Nanobody mutations against the flagellar protein FliT

The target is FliT from Alteromonadales: MNQLQAEQKIQSLLLYMAESIEKGNWHKIREADRQLMSLINGIKEASWFTSFEPKLVSLKRDYEKKIQLINAQKEDMSKKMQRHQTDSDGILAYKQLTESIGQ

The starting binder, a nanobody numbered sequentially along its chain: QVQLQESGGGLVQSGGSLRLSCAASRNLNRFIRTGWYRQAPGNQRELVASIYAAGFIDYVDSVKGRFTISRDIAENTVYLQMNSLNPEDTAVYYCKGIIKRRGIYYYYWGKGTQVTVSS

Co-folded model of the target and the binder:
């Protein structure tokens, strides 16, 4: 794999992640993250990796910001659902819902 | 400049098959994503299938198991094999490509090819 191919695959993974994030598809996000880590590990031995690494650090930072935003939105949604179910007759229903989603 | 040109559309009976081709004027390796969209009269353009440079493939639920997206890098062509066609698949089909260069996304569309499925 050359540097251009690696850059194209990384950018493609990041686009796929961004789209999956917007749709709330946690399975696709996790799969894409695993493949991104596998790709990065596979290219660490490439002769061009040292010159590519600054760009990779920048991409990782942008990705981490997106994940932080998603986690904040997910936590806010969970708190809203918990408060609603507690104020109504929904504590059991909330627990059943979160157990189904948490998989 | 980058150009995408669809071919392979036409009239086919229900249950039939068609294969759409999208020829790119530049190396397909420059695209981080290519795909097919369709637009029926009175509807918005909808995604049908996408193929990512990383190898991920997505389909809209209504075509899963019937349509297959693929690409041939040597021929600079993206394909959509459409099997078990029904009248609801009738639409203009558009090829789309995405290139990311220096942090900017560039979107390219073909002119479209008509697919008509008769009962």
């Amino acid at each position: 794999m050359n540097q251009l191919q690696a850059e194209q695959k990384i950018q493609s993974l990041l686009l796929y992640m961004a789209e999956s994030i917007e749709k709330g598809n946690w399975h696709k996000i996790r799969e894409a993250d695993r493949q991104l880590m596998s790709l990065i590990n596979g290219i660490k031995e490439a002769s061009w990796f040292t010159s590519f690494e600054p760009k990779l650090v920048s991409l990782k930072r942008d990705y981490e910001k997106k994940i932080q935003l998603i986690n904040a939105q997910k936590e806010d949604m969970s708190k809203k659902m918990q408060r609603h179910q507690t104020d109504s007759d929904g504590i059991l229903a909330y627990k059943q819902l979160t157990e189904s989603i948490g998989q | 400049q980058v150009q995408l040109q669809e071919s392979g559309g036409g009239l086919v009976q229900s249950g039939g098959s068609l294969r759409l081709s999208c020829a790119a004027s530049r190396n397909l390796n420059r695209f981080i994503r290519t795909g097919w969209y369709r637009q029926a009269p009175g509807n918005q353009r909808e995604l049908v299938a996408s193929i990512y440079a990383a190898g991920f493939i997505d389909y809209v639920d209504s075509v899963k198991g019937r349509f297959t997206i693929s690409r041939d890098i040597a021929e600079n062509t993206v394909y959509l094999q459409m099997n078990s066609l029904n009248p609801e698949d009738t639409a203009v089909y558009y090829c789309k490509g995405i290139i990311k260069r220096r942090g900017i996304y560039y979107y390219y569309w073909g002119k479209g090819t008509q697919v008509t499925v008769s009962s």

All structures and binding effects here are computed predictions, and none has been measured in a laboratory.

1. Does R30I leave binding intact? Prediction: yes, essentially untouched. Arg30, in the binder's CDR1 loop, only grazes the target's Gln8, and isoleucine does the same. Trading a long, charged side chain for a branched hydrocarbon probably matters little because neither makes much contact. The starting sequence remains the working design.

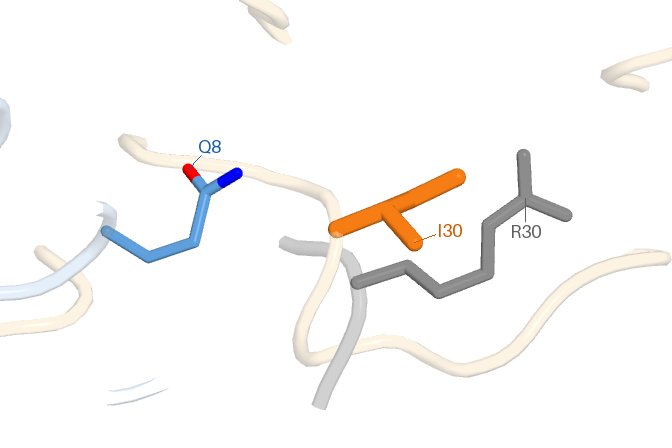
R30I beside the target's Gln8, with the old side chain in gray, the new one in orange and target residues in blue. Each close-up shows one of several predicted models, with close polar atoms joined by dashes; the description keeps to bonds found in a majority of the models.

2. Is Y52K worth making? Prediction: probably not; binding falls sharply. In CDR2, Tyr52 rests against the target's Leu15 and Tyr16 and hydrogen-bonds to its Glu19. With lysine, no reliable bound arrangement emerges. A positive charge might seem a good partner for Glu19, but a thin, flexible chain presumably cannot replace the ring's broad contact. Tyrosine stays.

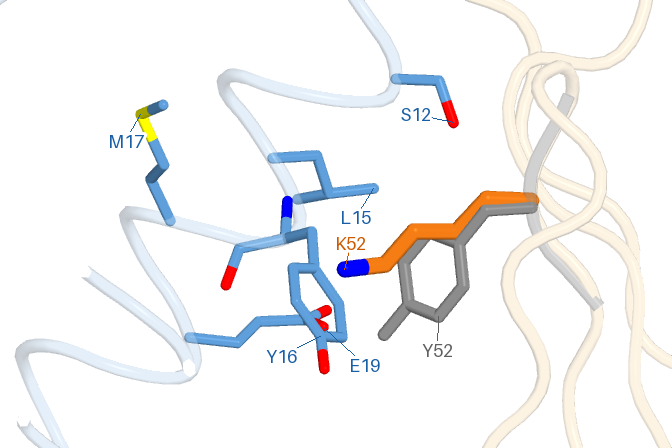
Y52K laid onto the earlier design's pose, with the target's Ser12, Leu15, Tyr16, Met17 and Glu19.

3. Is binding to the target lower or higher after A53P? Prediction: lower. The backbone of Ala53, in CDR2, hydrogen-bonds to the target's Ser12, whereas the proline design cannot be placed on the target with confidence. Proline lacks an amide hydrogen and restricts the backbone, and either feature could disturb a loop lying this close to a helix. The mutation is dropped.

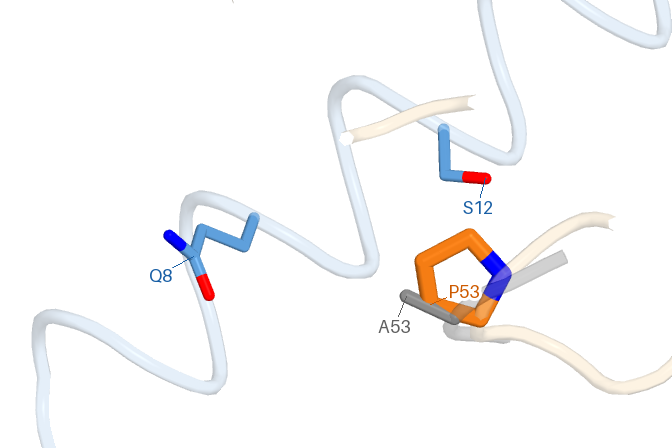
A53P with the target's Gln8 and Ser12.

4. Would N29L/R33A/F56I likely compromise the binder's hold? Prediction: yes, severely. In CDR1, Asn29 brushes the target's Gln8, while Arg33 lies against Leu15 and forms a salt bridge with Glu19. Phe56, in CDR2, covers the target's Leu13, Tyr16, Glu31, Ala32 and Gln35. The triple mutant has no dependable binding position, and this design alone cannot tell us which mutation is responsible. It is set aside.

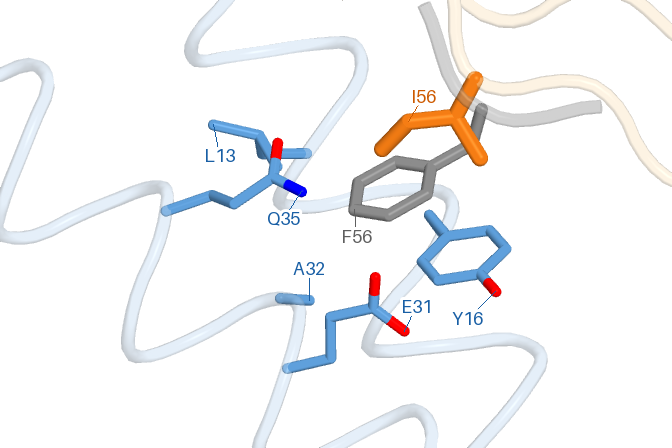
F56I laid onto the earlier design's pose, with the target's Leu13, Tyr16, Glu31, Ala32 and Gln35.

5. Does A54S improve binding, or is it a liability? Prediction: it is a serious liability. Ala54, in CDR2, sits against the target's Leu13 and hydrogen-bonds through its backbone to Ser12. Serine adds only a hydroxyl, yet the modelled complex becomes uncertain. A polar group may be poorly accommodated in a close space beside leucine. Alanine is kept.

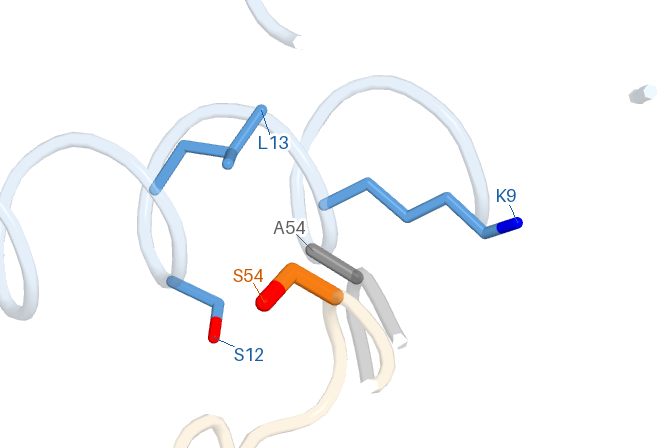
A54S with the target's Lys9, Ser12 and Leu13.

6. Does binding survive I32Q? Prediction: no, it is badly impaired. The binder's Ile32, in CDR1, packs against the target's Ser12 and Leu15, and its backbone hydrogen-bonds to Ser12. Glutamine yields no convincing complex. The likely trouble is that a flexible, polar side chain replaces a firm hydrophobic shape fitted to the helix. The working design is unchanged.

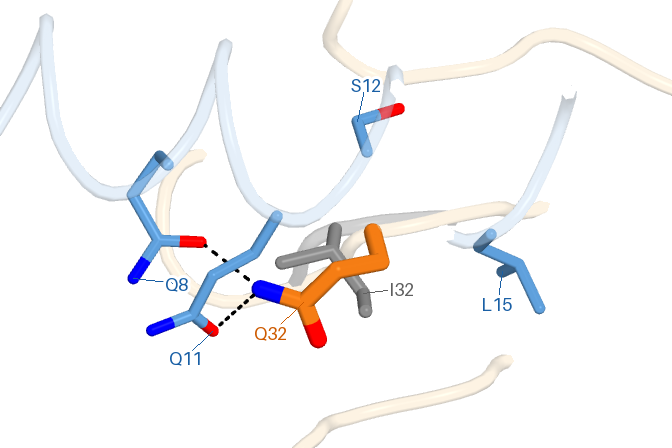
I32Q with the target's Gln8, Gln11, Ser12 and Leu15.

7. What about R33S: is it worth it? Prediction: not for binding; little change is expected. The binder gives up Arg33's salt bridge to the target's Glu19, and serine scarcely reaches Leu15, where arginine had packed. These contacts apparently contribute little on balance, perhaps because water competes well for exposed charges. With nothing gained, arginine stays.

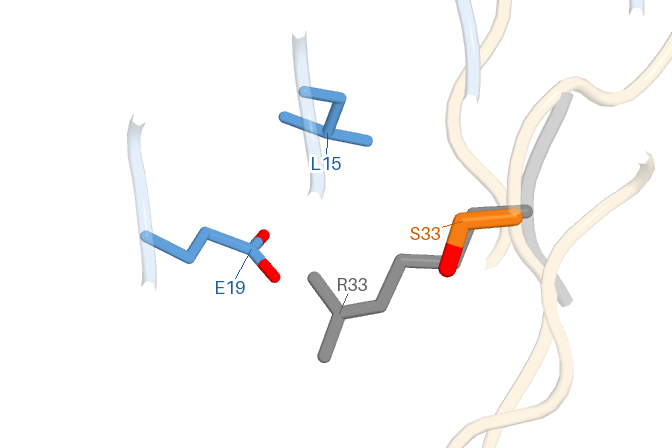
R33S with the target's Leu15 and Glu19.

8. After I98L, is binding lower or higher? Prediction: higher. Position 98, in CDR3, makes only glancing contact with the target's Leu15, whether it holds isoleucine or leucine, and the binder's Arg33 actually stops packing against Leu15. The contacts do not explain the gain, though moving the side chain's branch point might help the loop settle. I98L enters the working design.

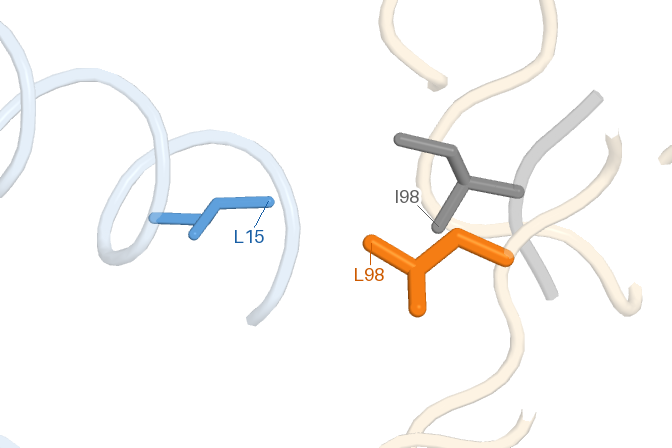
I98L beside the target's Leu15.

9. Would A54G loosen the binder's hold? Prediction: yes, it likely would. Glycine preserves the backbone hydrogen bond to the target's Ser12 but loses the contact with Leu13, and it may also make CDR2 more flexible. Taken with the serine design, this suggests that alanine's methyl group offers just the right amount of nonpolar bulk. Ala54 remains.

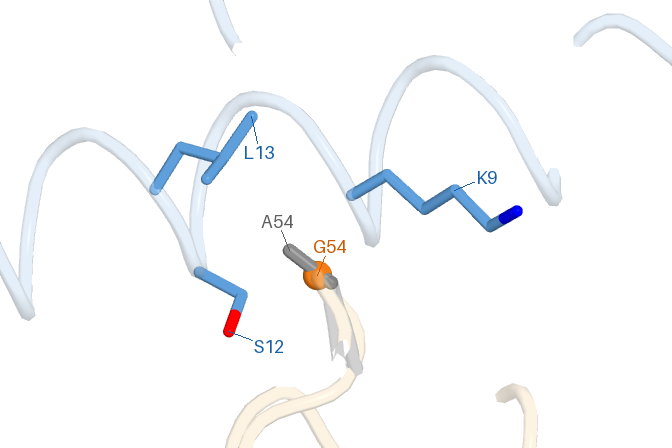
A54G with the target's Lys9, Ser12 and Leu13.

10. Is I32V an improvement or a liability? Prediction: a liability. In the working design, Ile32 reaches the target's Gln8, Ser12 and Leu15. Valine, one carbon shorter, keeps the packing and backbone hydrogen bond at Ser12 but loses the residues on either side. Being hydrophobic seems insufficient here without isoleucine's reach, and the mutation is not kept.

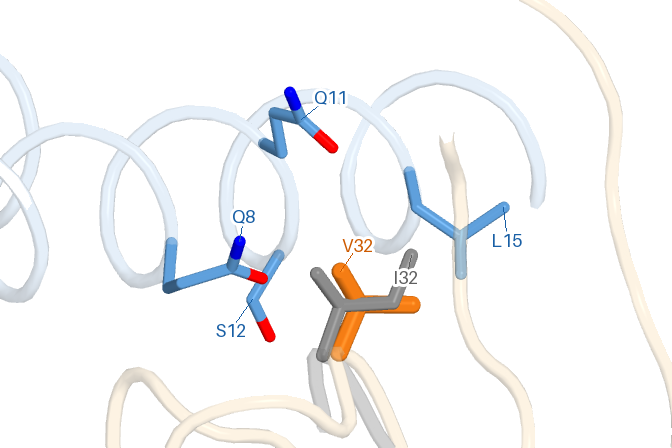
I32V with the target's Gln8, Gln11, Ser12 and Leu15.

11. Does N29Y/F56E/Y105F leave binding intact? Prediction: no, it weakens it greatly. Beforehand, the binder's Asn29 skims the target's Gln5 and Gln8, Phe56 covers the patch around Leu13 and Tyr16, and Tyr105 in CDR3 leans on Leu15. Afterward, there is no trustworthy placement. A glutamate on that partly hydrophobic patch, near the target's Glu31, is a plausible culprit, but the mutations are not separated. All three are discarded.

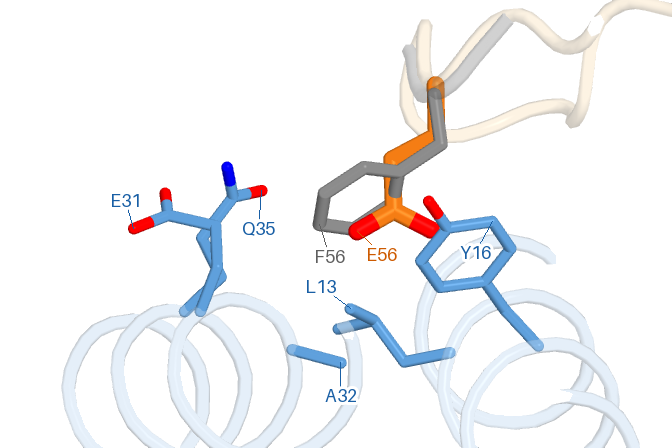
F56E laid onto the earlier design's pose, with the target's Leu13, Tyr16, Glu31, Ala32 and Gln35.

12. Is F56I worth making on its own? Prediction: yes; a large gain in binding is expected. Isoleucine keeps contact with the target's Leu13, Tyr16 and Gln35 while letting go of Glu31 and Ala32. Elsewhere, the binder's Ala54 gains packing against the target's Lys9, and its Lys100 gains a hydrogen bond to Gln11. A more compact hydrophobic side chain may let the whole binder seat better. The loss in design 4 therefore probably came from the other mutations or their combination, although that design also lacked Leu98. F56I joins the working design.

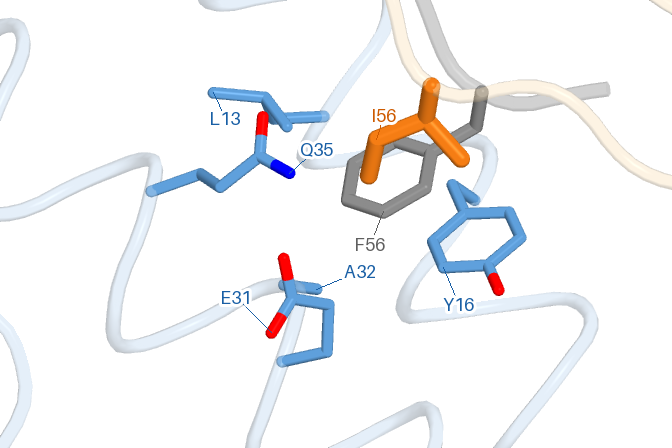
F56I with the target's Leu13, Tyr16, Glu31, Ala32 and Gln35.

13. Is binding lower or higher with N29F? Prediction: neither; essentially the same. Where the binder's Asn29 only brushes the target's Gln5 and Gln8, phenylalanine packs against Gln5 and makes a backbone hydrogen bond to Gln8. The added contacts bring no clear benefit, possibly because a ring gains little against this polar stretch of helix. The working design keeps Asn29.

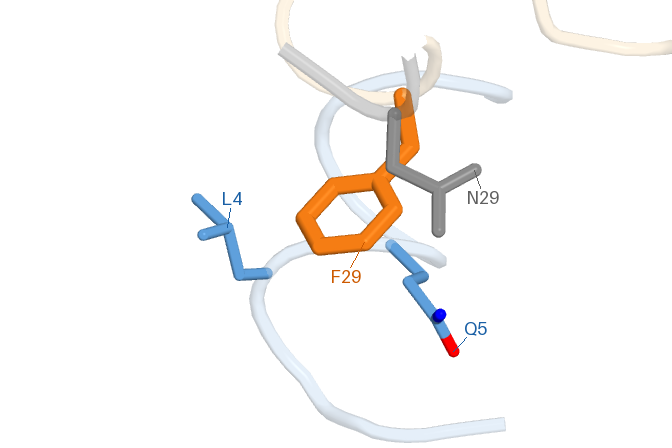
N29F with the target's Leu4 and Gln5.

14. Would R30L/I32M/L98V compromise the hold on the target? Prediction: yes, considerably. Leu30 grazes the target's Gln8 but loses arginine's light touch on Leu4. Met32 adds Gln11 to isoleucine's contacts with Gln8 and Ser12, and Val98, like leucine, hardly meets Leu15. The binder's Ala53 also loses its packing against Gln8. These modest shifts do not readily explain so large a drop. Earlier designs show positions 32 and 98 to be sensitive, but neither can be singled out, and the set is rejected.

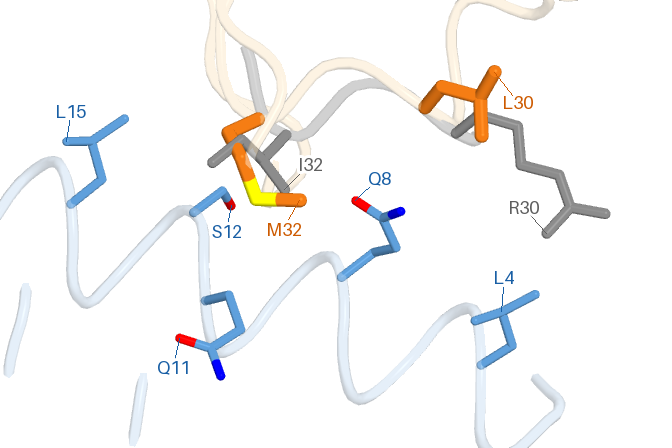
I32M and R30L with the target's Leu4, Gln8, Gln11, Ser12 and Leu15.

15. Does N29L/R30T/D58G help binding, or is it a liability? Prediction: a major liability. In CDR1, light touches give way to Leu29 packing against the target's Gln5 and a backbone hydrogen bond from Thr30 to Gln8. In CDR2, however, glycine removes Asp58's salt bridge to the target's Lys28 and makes no lasting contact. The binder's Ala53 also leaves Gln8, and its Lys100 loses the hydrogen bond to Gln11. The missing salt bridge may matter, though D58G is never tested alone. None of these mutations is carried forward.

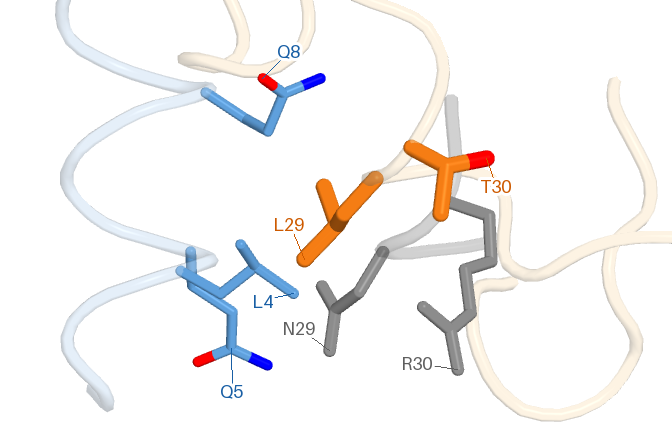
N29L and R30T with the target's Leu4, Gln5 and Gln8.

16. Does N29F/R30D/K100S leave binding intact? Prediction: yes, and it improves it. Positions 29 and 30 previously just skimmed the target. Now Phe29 packs against the target's Gln5 and Lys9, and both Phe29 and Asp30 form backbone hydrogen bonds to Gln8. In CDR3, Ser100 maintains the hydrogen bond that lysine made to Gln11. Shedding two positive charges might suit a helix bearing Lys9. Since N29F alone was neutral, the gain probably needs at least one of its companions, though we cannot say which. All three enter the working design.

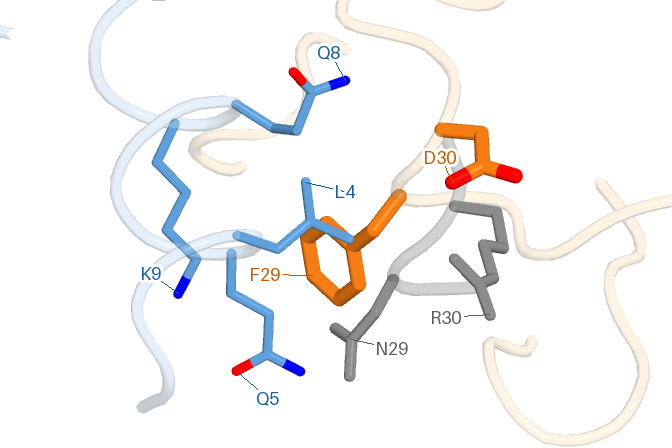
N29F and R30D with the target's Leu4, Gln5, Gln8 and Lys9.

17. And is A53I worth it? Prediction: probably not; binding drops steeply. Isoleucine packs against the target's Gln8 just as the binder's Ala53 does, and the binder's Arg33 even regains contact with Leu15. The contacts alone do not account for the loss. As with proline, a larger, more constraining residue may keep CDR2 from lying comfortably against the helix. Alanine stays.

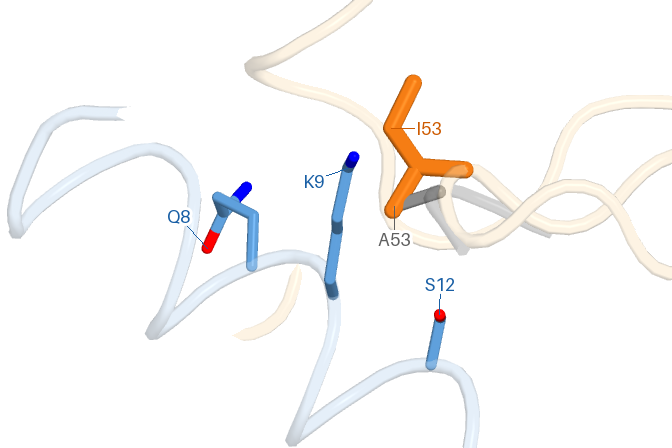
A53I with the target's Gln8, Lys9 and Ser12.

The best design overall is design 16, which carries N29F/R30D/F56I/I98L/K100S. It has a confidently modelled interface and is predicted to bind far better than the starting nanobody.

Its sequence is: QVQLQESGGGLVQSGGSLRLSCAASRNLFDFIRTGWYRQAPGNQRELVASIYAAGIIDYVDSVKGRFTISRDIAENTVYLQMNSLNPEDTAVYYCKGLISRRGIYYYYWGKGTQVTVSS

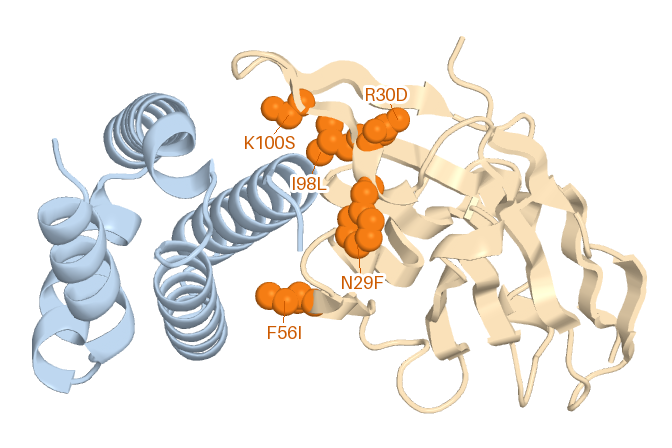
The whole final complex, with the target in pale blue, the binder in pale orange and the side chains that differ from the start as orange spheres.

So what does FliT want from a binder? The predictions favor a close fit along the target's helical face from Gln5 to Glu19, centered on Ser12, Leu13, Leu15 and Tyr16. On the binder, they favor isoleucine at 32 to span that face, tyrosine at 52 to combine packing with a hydrogen bond to the target's Glu19, and small alanines at 53 and 54. Position 56 does best with a compact hydrophobic isoleucine, and position 98 prefers leucine to isoleucine for reasons the contacts do not reveal.

Around this core, the predictions favor the binder's Phe29, Asp30 and Ser100 as a group. Its Asp58, paired with the target's Lys28, and its Tyr105, against Leu15, are sensible to keep, though neither is changed in isolation. The Arg33 salt bridge appears dispensable, at least in the starting design.

The predictions argue against a polar or shorter side chain at binder position 32, lysine at 52, proline or added bulk at 53, and either adding a hydroxyl or removing the methyl at 54. Throughout, they seem to reward how well a side chain fits more than how many target residues it touches.